Q: The target is a MoaD/ThiS family protein from Nocardia: MHTVILPAALRVHADGIPKVQCPGSTLDDVISHLTRQYPGIGSRIISADNTIRRFVNIYVDDEDVRSLNGMSTPLQEGATIIILSAVAGG

The starting antibody Fv, numbered sequentially along each chain, is: VH: QVQLQQSGAELVKPGASVKLSCTPSGFDLSYLFMQWVKQRPEQGLEWIGRILAISGSIKYDPKFQGKATITADTSSNTAYLQLSSLTSEDTAVYYCASARLGSPPDRAMAYWGQGTTVTVSS VL: DIEMTQSPSSLGVSVGEKVTMSCKSSQNFLESGFPYNPLAWYQQKPGQSPKLLIYWASTRYSGVPDRFTGTGSGTDFTLTISSVKAEDLAVYYCQQGLSYPWTFGAGTKLELK

Modelled complex:
């Protein structure tokens, strides 16, 4: 199980919860699980081609995943995933 | 712009401990890589470690493990550096320095406090 | 730990001169897999906190004058001041952000002849 920390703009789609527990062996697994649990989150994080949206940053254990394997980034047990959005308003 | 306000100068005796503070103004500490840097008189810069309060992750230079303890209190928006078992080698200026999570520059320190002078005298 | 070696340790210059200083890394940044070189340059004037000049080896931080240029890749990095002003007299430090712990070079002191 991993802890996903959500930006304020996404919490409206997760019943206002700032943190969500998700299983998975890769970031892709976690985002898929998150999207099934909270409909509407996925399209705000990833594009239709399964790439991280331009104004979204994702950190796995404090490392930007664009510096790792992107969506294929492997996760150690108990990882912390931080999703940030630079988009104003919302 | 994030501004970092550090606590005042400390004059302490060998063997004592001191706790230094760093408070960002107008910005949530939780979203800063808050780092601590030591500078001995007329010497270079040494990175001590950093905390990212939103994740709870702390990293130390192994040279400072056991000497330094980095904490954060998100309710007061303040980060802390505690130095234990002080010796004359701990006499230095201590800076807090930070970068914003998710924004350039990353892996660097864009915002610096004014520094806190710690003097250890016997 | 990654060792950062700066040269020269001090450098005497006249106002208006071009200045170049070196920072060399014990590890090759190109082997890291990052899409950039996490190498920063700082300026520290006497009695002041360090100020960020350059990040990603070559990107000027906001408000930094054009006369400061960072170049380099891999293991060899250079800070250039195209026309030195009196206000540029300081110690300059490089810092690697490739792996923890972050480490700094020993600095290059820029002083008037």
């Amino acid at each position: 199980m991993h802890t996903v920390i959500l930006p304020a703009a996404l919490r409206v789609h997760a019943d206002g919860i700032p943190k969500v527990q998700c299983p998975g062996s890769t970031l892709d697994d976690v985002i898929s699980h998150l999207t099934r649990q909270y409909p509407g989150i996925g399209s705000r994080i990833i594009s239709a081609d399964n790439t991280i949206r331009r104004f979204v940053n994702i950190y796995v254990d404090d490392e930007d995943v664009r510096s790792l394997n992107g969506m294929s980034t492997p996760l150690q047990e108990g990882a912390t995933i931080i999703i940030l959005s630079a988009v104003a308003g919302g | 712009q994030v501004q970092l306000q550090q606590s005042g100068a400390e004059l302490v005796k060998p063997g004592a401990s001191v706790k230094l503070s760093c408070t960002p103004s107008g910005f949530d500490l939780s979203y800063l890589f808050m780092q601590w840097v030591k500078q001995r008189p007329e010497q270079g810069l040494e990175w001590i470690g950093r905390i990212l309060a939103i994740s709870g992750s702390i990293k130390y230079d192994p040279k400072f493990q056991g000497k330094a303890t980095i904490t954060a209190d998100t309710s007061s928006n303040t980060a802390y550096l505690q130095l234990s078992s002080l010796t004359s080698e701990d006499t230095a200026v201590y800076y807090c320095a930070s970068a914003r999570l998710g924004s350039p520059p990353d892996r660097a320190m864009a915002y610096w406090g004014q520094g806190t002078t710690v003097t250890v005298s016997s | 730990d990654i060792e950062m070696t700066q040269s020269p340790s001090s450098l005497g210059v006249s106002v208006g001169e071009k200045v170049t200083m070196s920072c060399k890394s014990s590890q090759n940044f190109l082997e890291s897999g990052f899409p950039y070189n996490p190498l920063a340059w700082y300026q520290q004037k006497p009695g002041q906190s360090p100020k960020l000049l350059i990040y990603w080896a070559s990107t000027r931080y906001s408000g930094v004058p054009d006369r400061f240029t960072g170049t380099g890749s891999g293991t060899d990095f250079t800070l250039t001041i195209s026309s030195v002003k009196a206000e540029d007299l300081a110690v300059y430090y490089c810092q690697q952000g490739l792996s923890y712990p972050w480490t700094f070079g020993a600095g290059t002191k820029l002083e008037l002849k």

A: Every structure and effect here is computed by comparing predicted interfaces, and none is measured.

Q: What does VH F33L do?

A: F33 lies in CDR-H1, and its contacts are unknown because the starting Fv has no reliable placement on the target. The mutant scores below the start, which remains the template. Its placement is also uncertain, so contacts cannot explain the result.

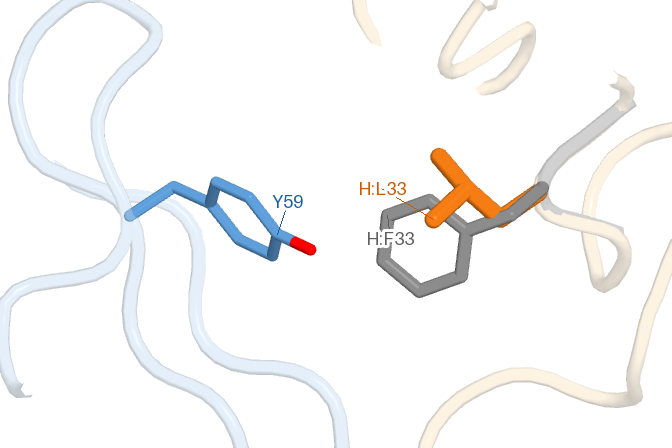
VH F33L near target Y59, with the old binder overlaid on the new pose, the old side chain gray, the new one orange and the target residue blue. The close-ups each come from a single predicted structure, whose polar contacts are dashed; the text counts only contacts that most of the models share.

Q: And VH P105A, in CDR-H3?

A: The proline likewise has no contacts that can be assigned. The modelled interface improves greatly, and this mutant becomes the template. The Fv now takes a defined position, although A105 makes no lasting contact with the target. Removing proline's backbone constraint may let the loop present its other residues better.

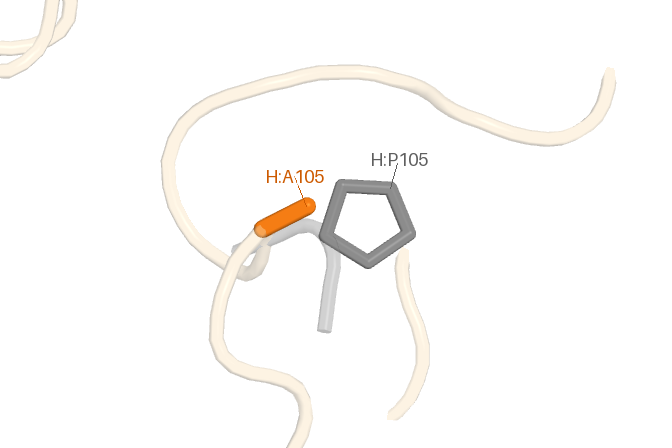
VH P105A, with no target residue close enough to be drawn.

Q: What about VH I54P?

A: I54, in CDR-H2, rests against target strand residues I5 and I82. The change is predicted to be very harmful, so isoleucine stays. The Fv loses its defined position, probably because proline covers less of this hydrophobic patch and restricts the loop.

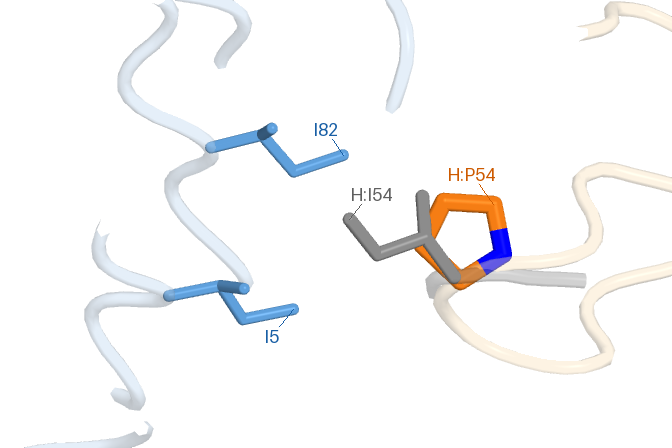
VH I54P overlaid on the template's pose, with target I5 and I82.

Q: How does VH Y31H fare?

A: Y31, in CDR-H1, lies against target L84. The mutant scores far below the template. Histidine only grazes L84, which suggests that its smaller, more polar ring is a poor cover for an aliphatic side chain.

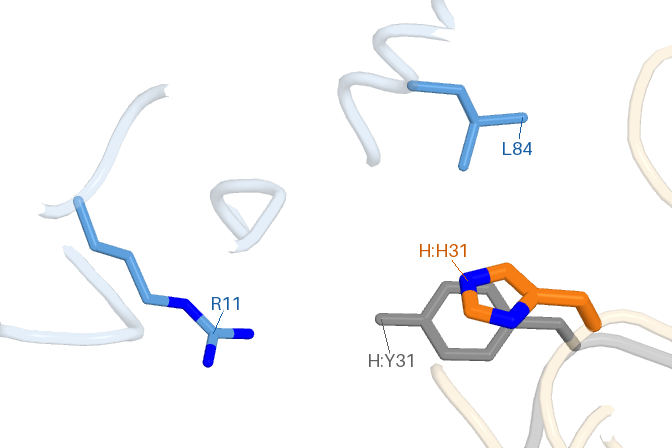
VH Y31H with target R11 and L84.

Q: What happens with VH L101T?

A: L101, in CDR-H3, nestles among target strand residues Y59, I82 and L84. The modelled interface deteriorates sharply, and no dependable arrangement of the complex emerges. Threonine is shorter and partly polar, so it probably cannot span the same nonpolar surface.

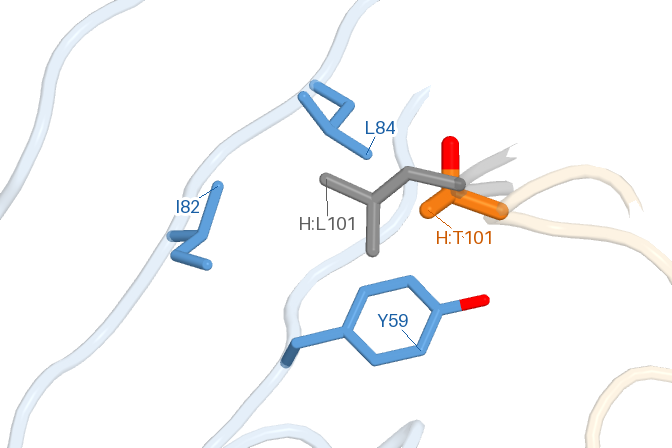
VH L101T with target Y59, I82 and L84.

Q: And VH S103A, in the same loop?

A: S103 only brushes target Y59. The mutant underperforms badly in silico, and its placement is uncertain. So faint a contact does not explain the loss, though the serine hydroxyl might help shape CDR-H3.

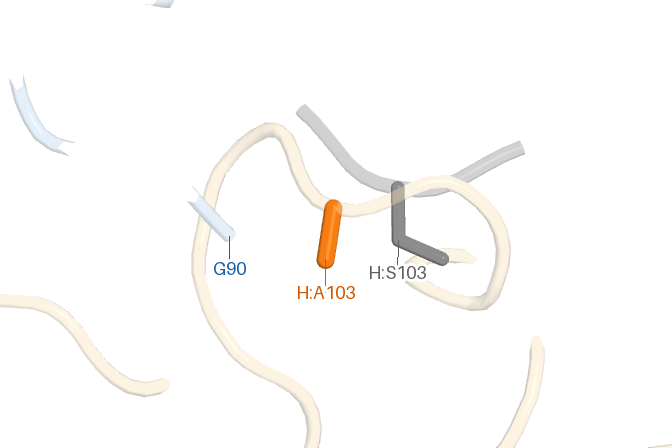
VH S103A with target G90.

Q: What does VH L101K do?

A: It replaces the leucine that meets target Y59, I82 and L84. This change is expected to hurt greatly, so the template keeps L101. The Fv again has no settled position. Lysine has the reach that threonine lacks but carries a charge, so the two mutants together suggest that this site needs nonpolar bulk.

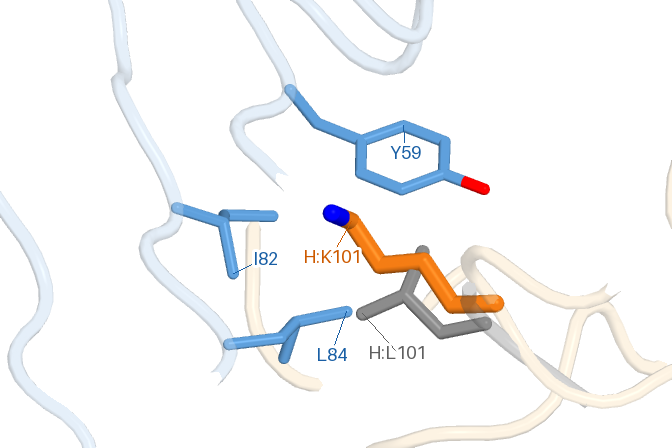
VH L101K overlaid on the template's pose, with target Y59, I82 and L84.

Q: What about VL F34K?

A: F34, in CDR-L1, leans on target S67, a helix residue. The mutant outperforms the template in silico and takes its place, carrying VH P105A + VL F34K. K34 forms a salt bridge with target E63. Beside the target's acidic loop, D62 to D64, a positive charge probably offers more than an aromatic ring.

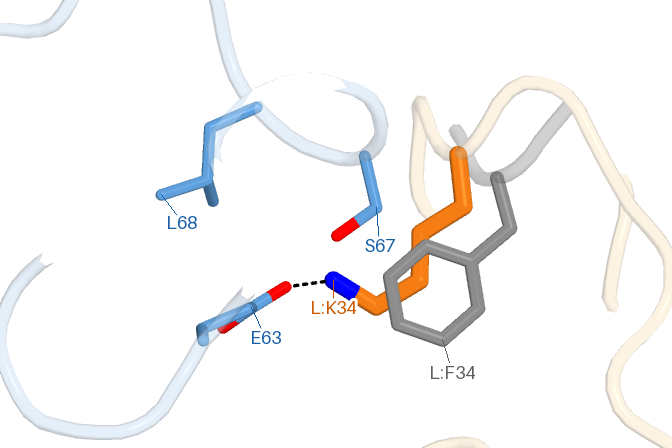
VL F34K with target E63, S67 and L68.

Q: How does VH F33L fare on this template?

A: Here F33 has an identifiable partner, the ring of target Y59. The mutant scores far below the template and cannot be placed reliably. Leucine loses in both backgrounds, perhaps because it cannot match the broad, flat face of phenylalanine.

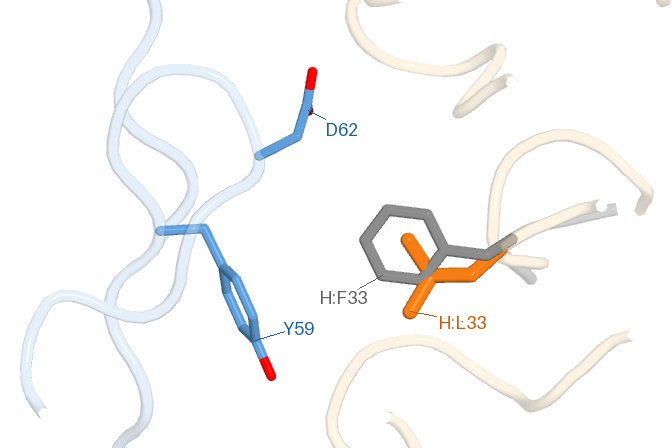
VH F33L with target Y59 and D62.

Q: And VH L52K?

A: L52, in CDR-H2, sits against target D62. The modelled interface deteriorates severely, leaving no trustworthy contacts to inspect. Although lysine might seem to suit an aspartate, this position may depend on leucine's branched shape, and a charge here could be partly buried or too near VH R50.

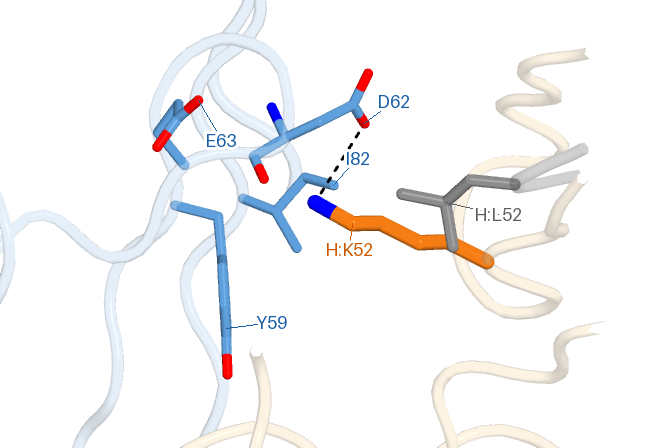
VH L52K with target Y59, D62, E63 and I82.

Q: What happens with VH A105P, which restores the original residue?

A: A105 has no persistent partner on the target. The change is predicted to be harmful, and alanine stays. Proline has no such partner either. Both directions of the swap favor alanine, which supports an indirect effect through the conformation of CDR-H3.

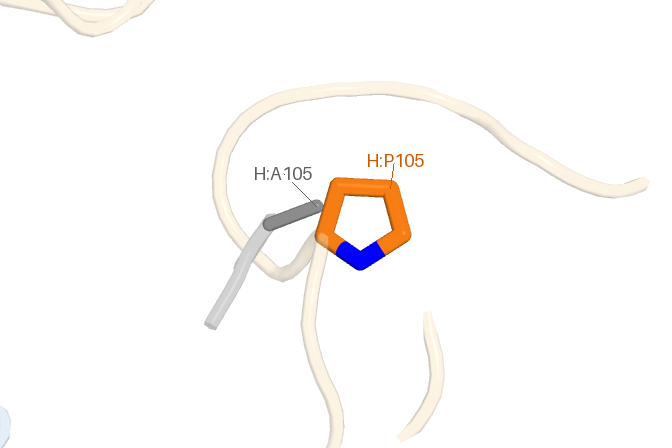
VH A105P, with no target residue near enough to be shown.

Q: What does VH R107I do?

A: R107, in CDR-H3, forms a salt bridge with target E63. The mutant underperforms the template in silico. Isoleucine holds no stable contact with the target, and the likely cost is the lost charge pair, which a short nonpolar side chain cannot replace.

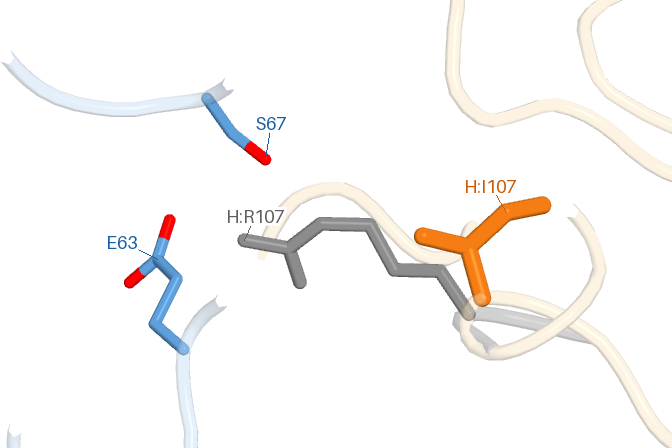
VH R107I with target E63 and S67.

Q: And VH F27T?

A: F27, in CDR-H1, does not consistently touch the target. The change is predicted to be harmless but brings no clear gain, so the template keeps phenylalanine. Threonine makes no consistent contact either, which probably explains why the swap matters so little.

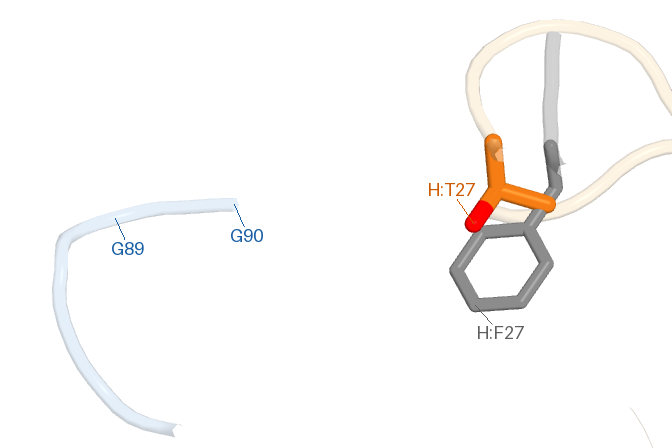
VH F27T with target G89 and G90.

Q: How does VH S57H fare?

A: S57, in CDR-H2, hydrogen-bonds to target D62. The modelled interface improves, and H57 joins the template. Histidine keeps a hydrogen bond to D62 and also presses against it, while VH R50 gains packing against the same aspartate. The larger side chain seems to enclose D62 more fully without giving up the polar interaction.

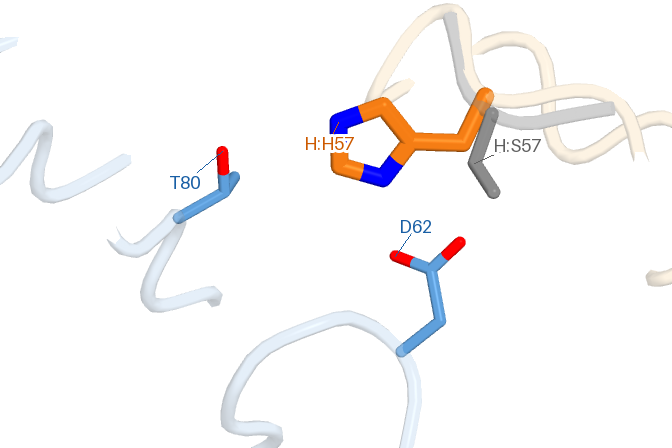
VH S57H with target D62 and T80.

Q: What about VH R50E?

A: R50, also in CDR-H2, lies against target D62 and forms a salt bridge with it. The mutant scores far below the template and is dropped. Glutamate has no lasting target contact, and the Fv shifts position. Reversing the charge probably turns attraction to the acidic loop into repulsion.

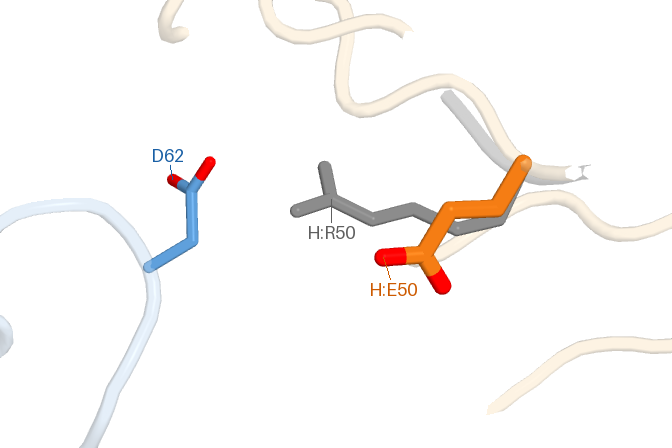
VH R50E with target D62.

Q: Which design is best overall?

A: It is VH P105A + VH S57H + VL F34K, which scores far above the start and has a confidently predicted interface.

Its sequence is: VH: QVQLQQSGAELVKPGASVKLSCTPSGFDLSYLFMQWVKQRPEQGLEWIGRILAISGHIKYDPKFQGKATITADTSSNTAYLQLSSLTSEDTAVYYCASARLGSPADRAMAYWGQGTTVTVSS VL: DIEMTQSPSSLGVSVGEKVTMSCKSSQNFLESGKPYNPLAWYQQKPGQSPKLLIYWASTRYSGVPDRFTGTGSGTDFTLTISSVKAEDLAVYYCQQGLSYPWTFGAGTKLELK

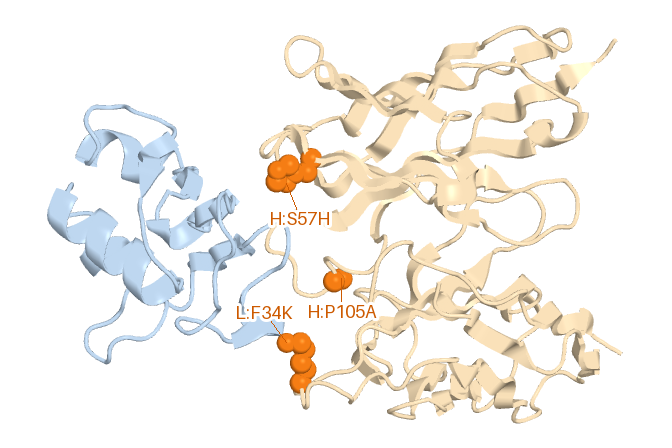
The whole final complex, with the target pale blue, the binder pale orange and the side chains of VH A105, VH H57 and VL K34 as orange spheres.

Q: What does this target want from a binder?

A: The predictions favor a binder that matches two neighboring surfaces. One is the hydrophobic strand face made of target I5, Y59, I82 and L84. It suits aliphatic side chains at VH I54 and L101 and aromatic ones at VH Y31 and F33. Target Y59 also hydrogen-bonds with VH D106 and the backbone of VH G102.

The other is the acidic loop, where well-placed positive charges and hydrogen bond donors are favored. Target D62 is surrounded by a salt bridge from VH R50, hydrogen bonds from VH S55 and H57, and the nonpolar VH L52. VH R107 pairs with target E63 and hydrogen-bonds to target S67, which VL Y36 also touches. Lysine at VL 34 is expected to help, although its salt bridge to E63 is not among the final design's contacts. VH D106 sits near the like charge of target D64, and no mutant tests whether that matters.

The predictions also favor alanine at VH 105 and serine at VH 103, despite little or no direct contact, possibly for the shape of CDR-H3. They argue against proline at VH 54 or 105, smaller or more polar residues over the hydrophobic face, and removing or reversing the charges that meet the acidic loop. Nearness to an acid is not enough reason to add a positive charge: at VH 52, they favor keeping the leucine.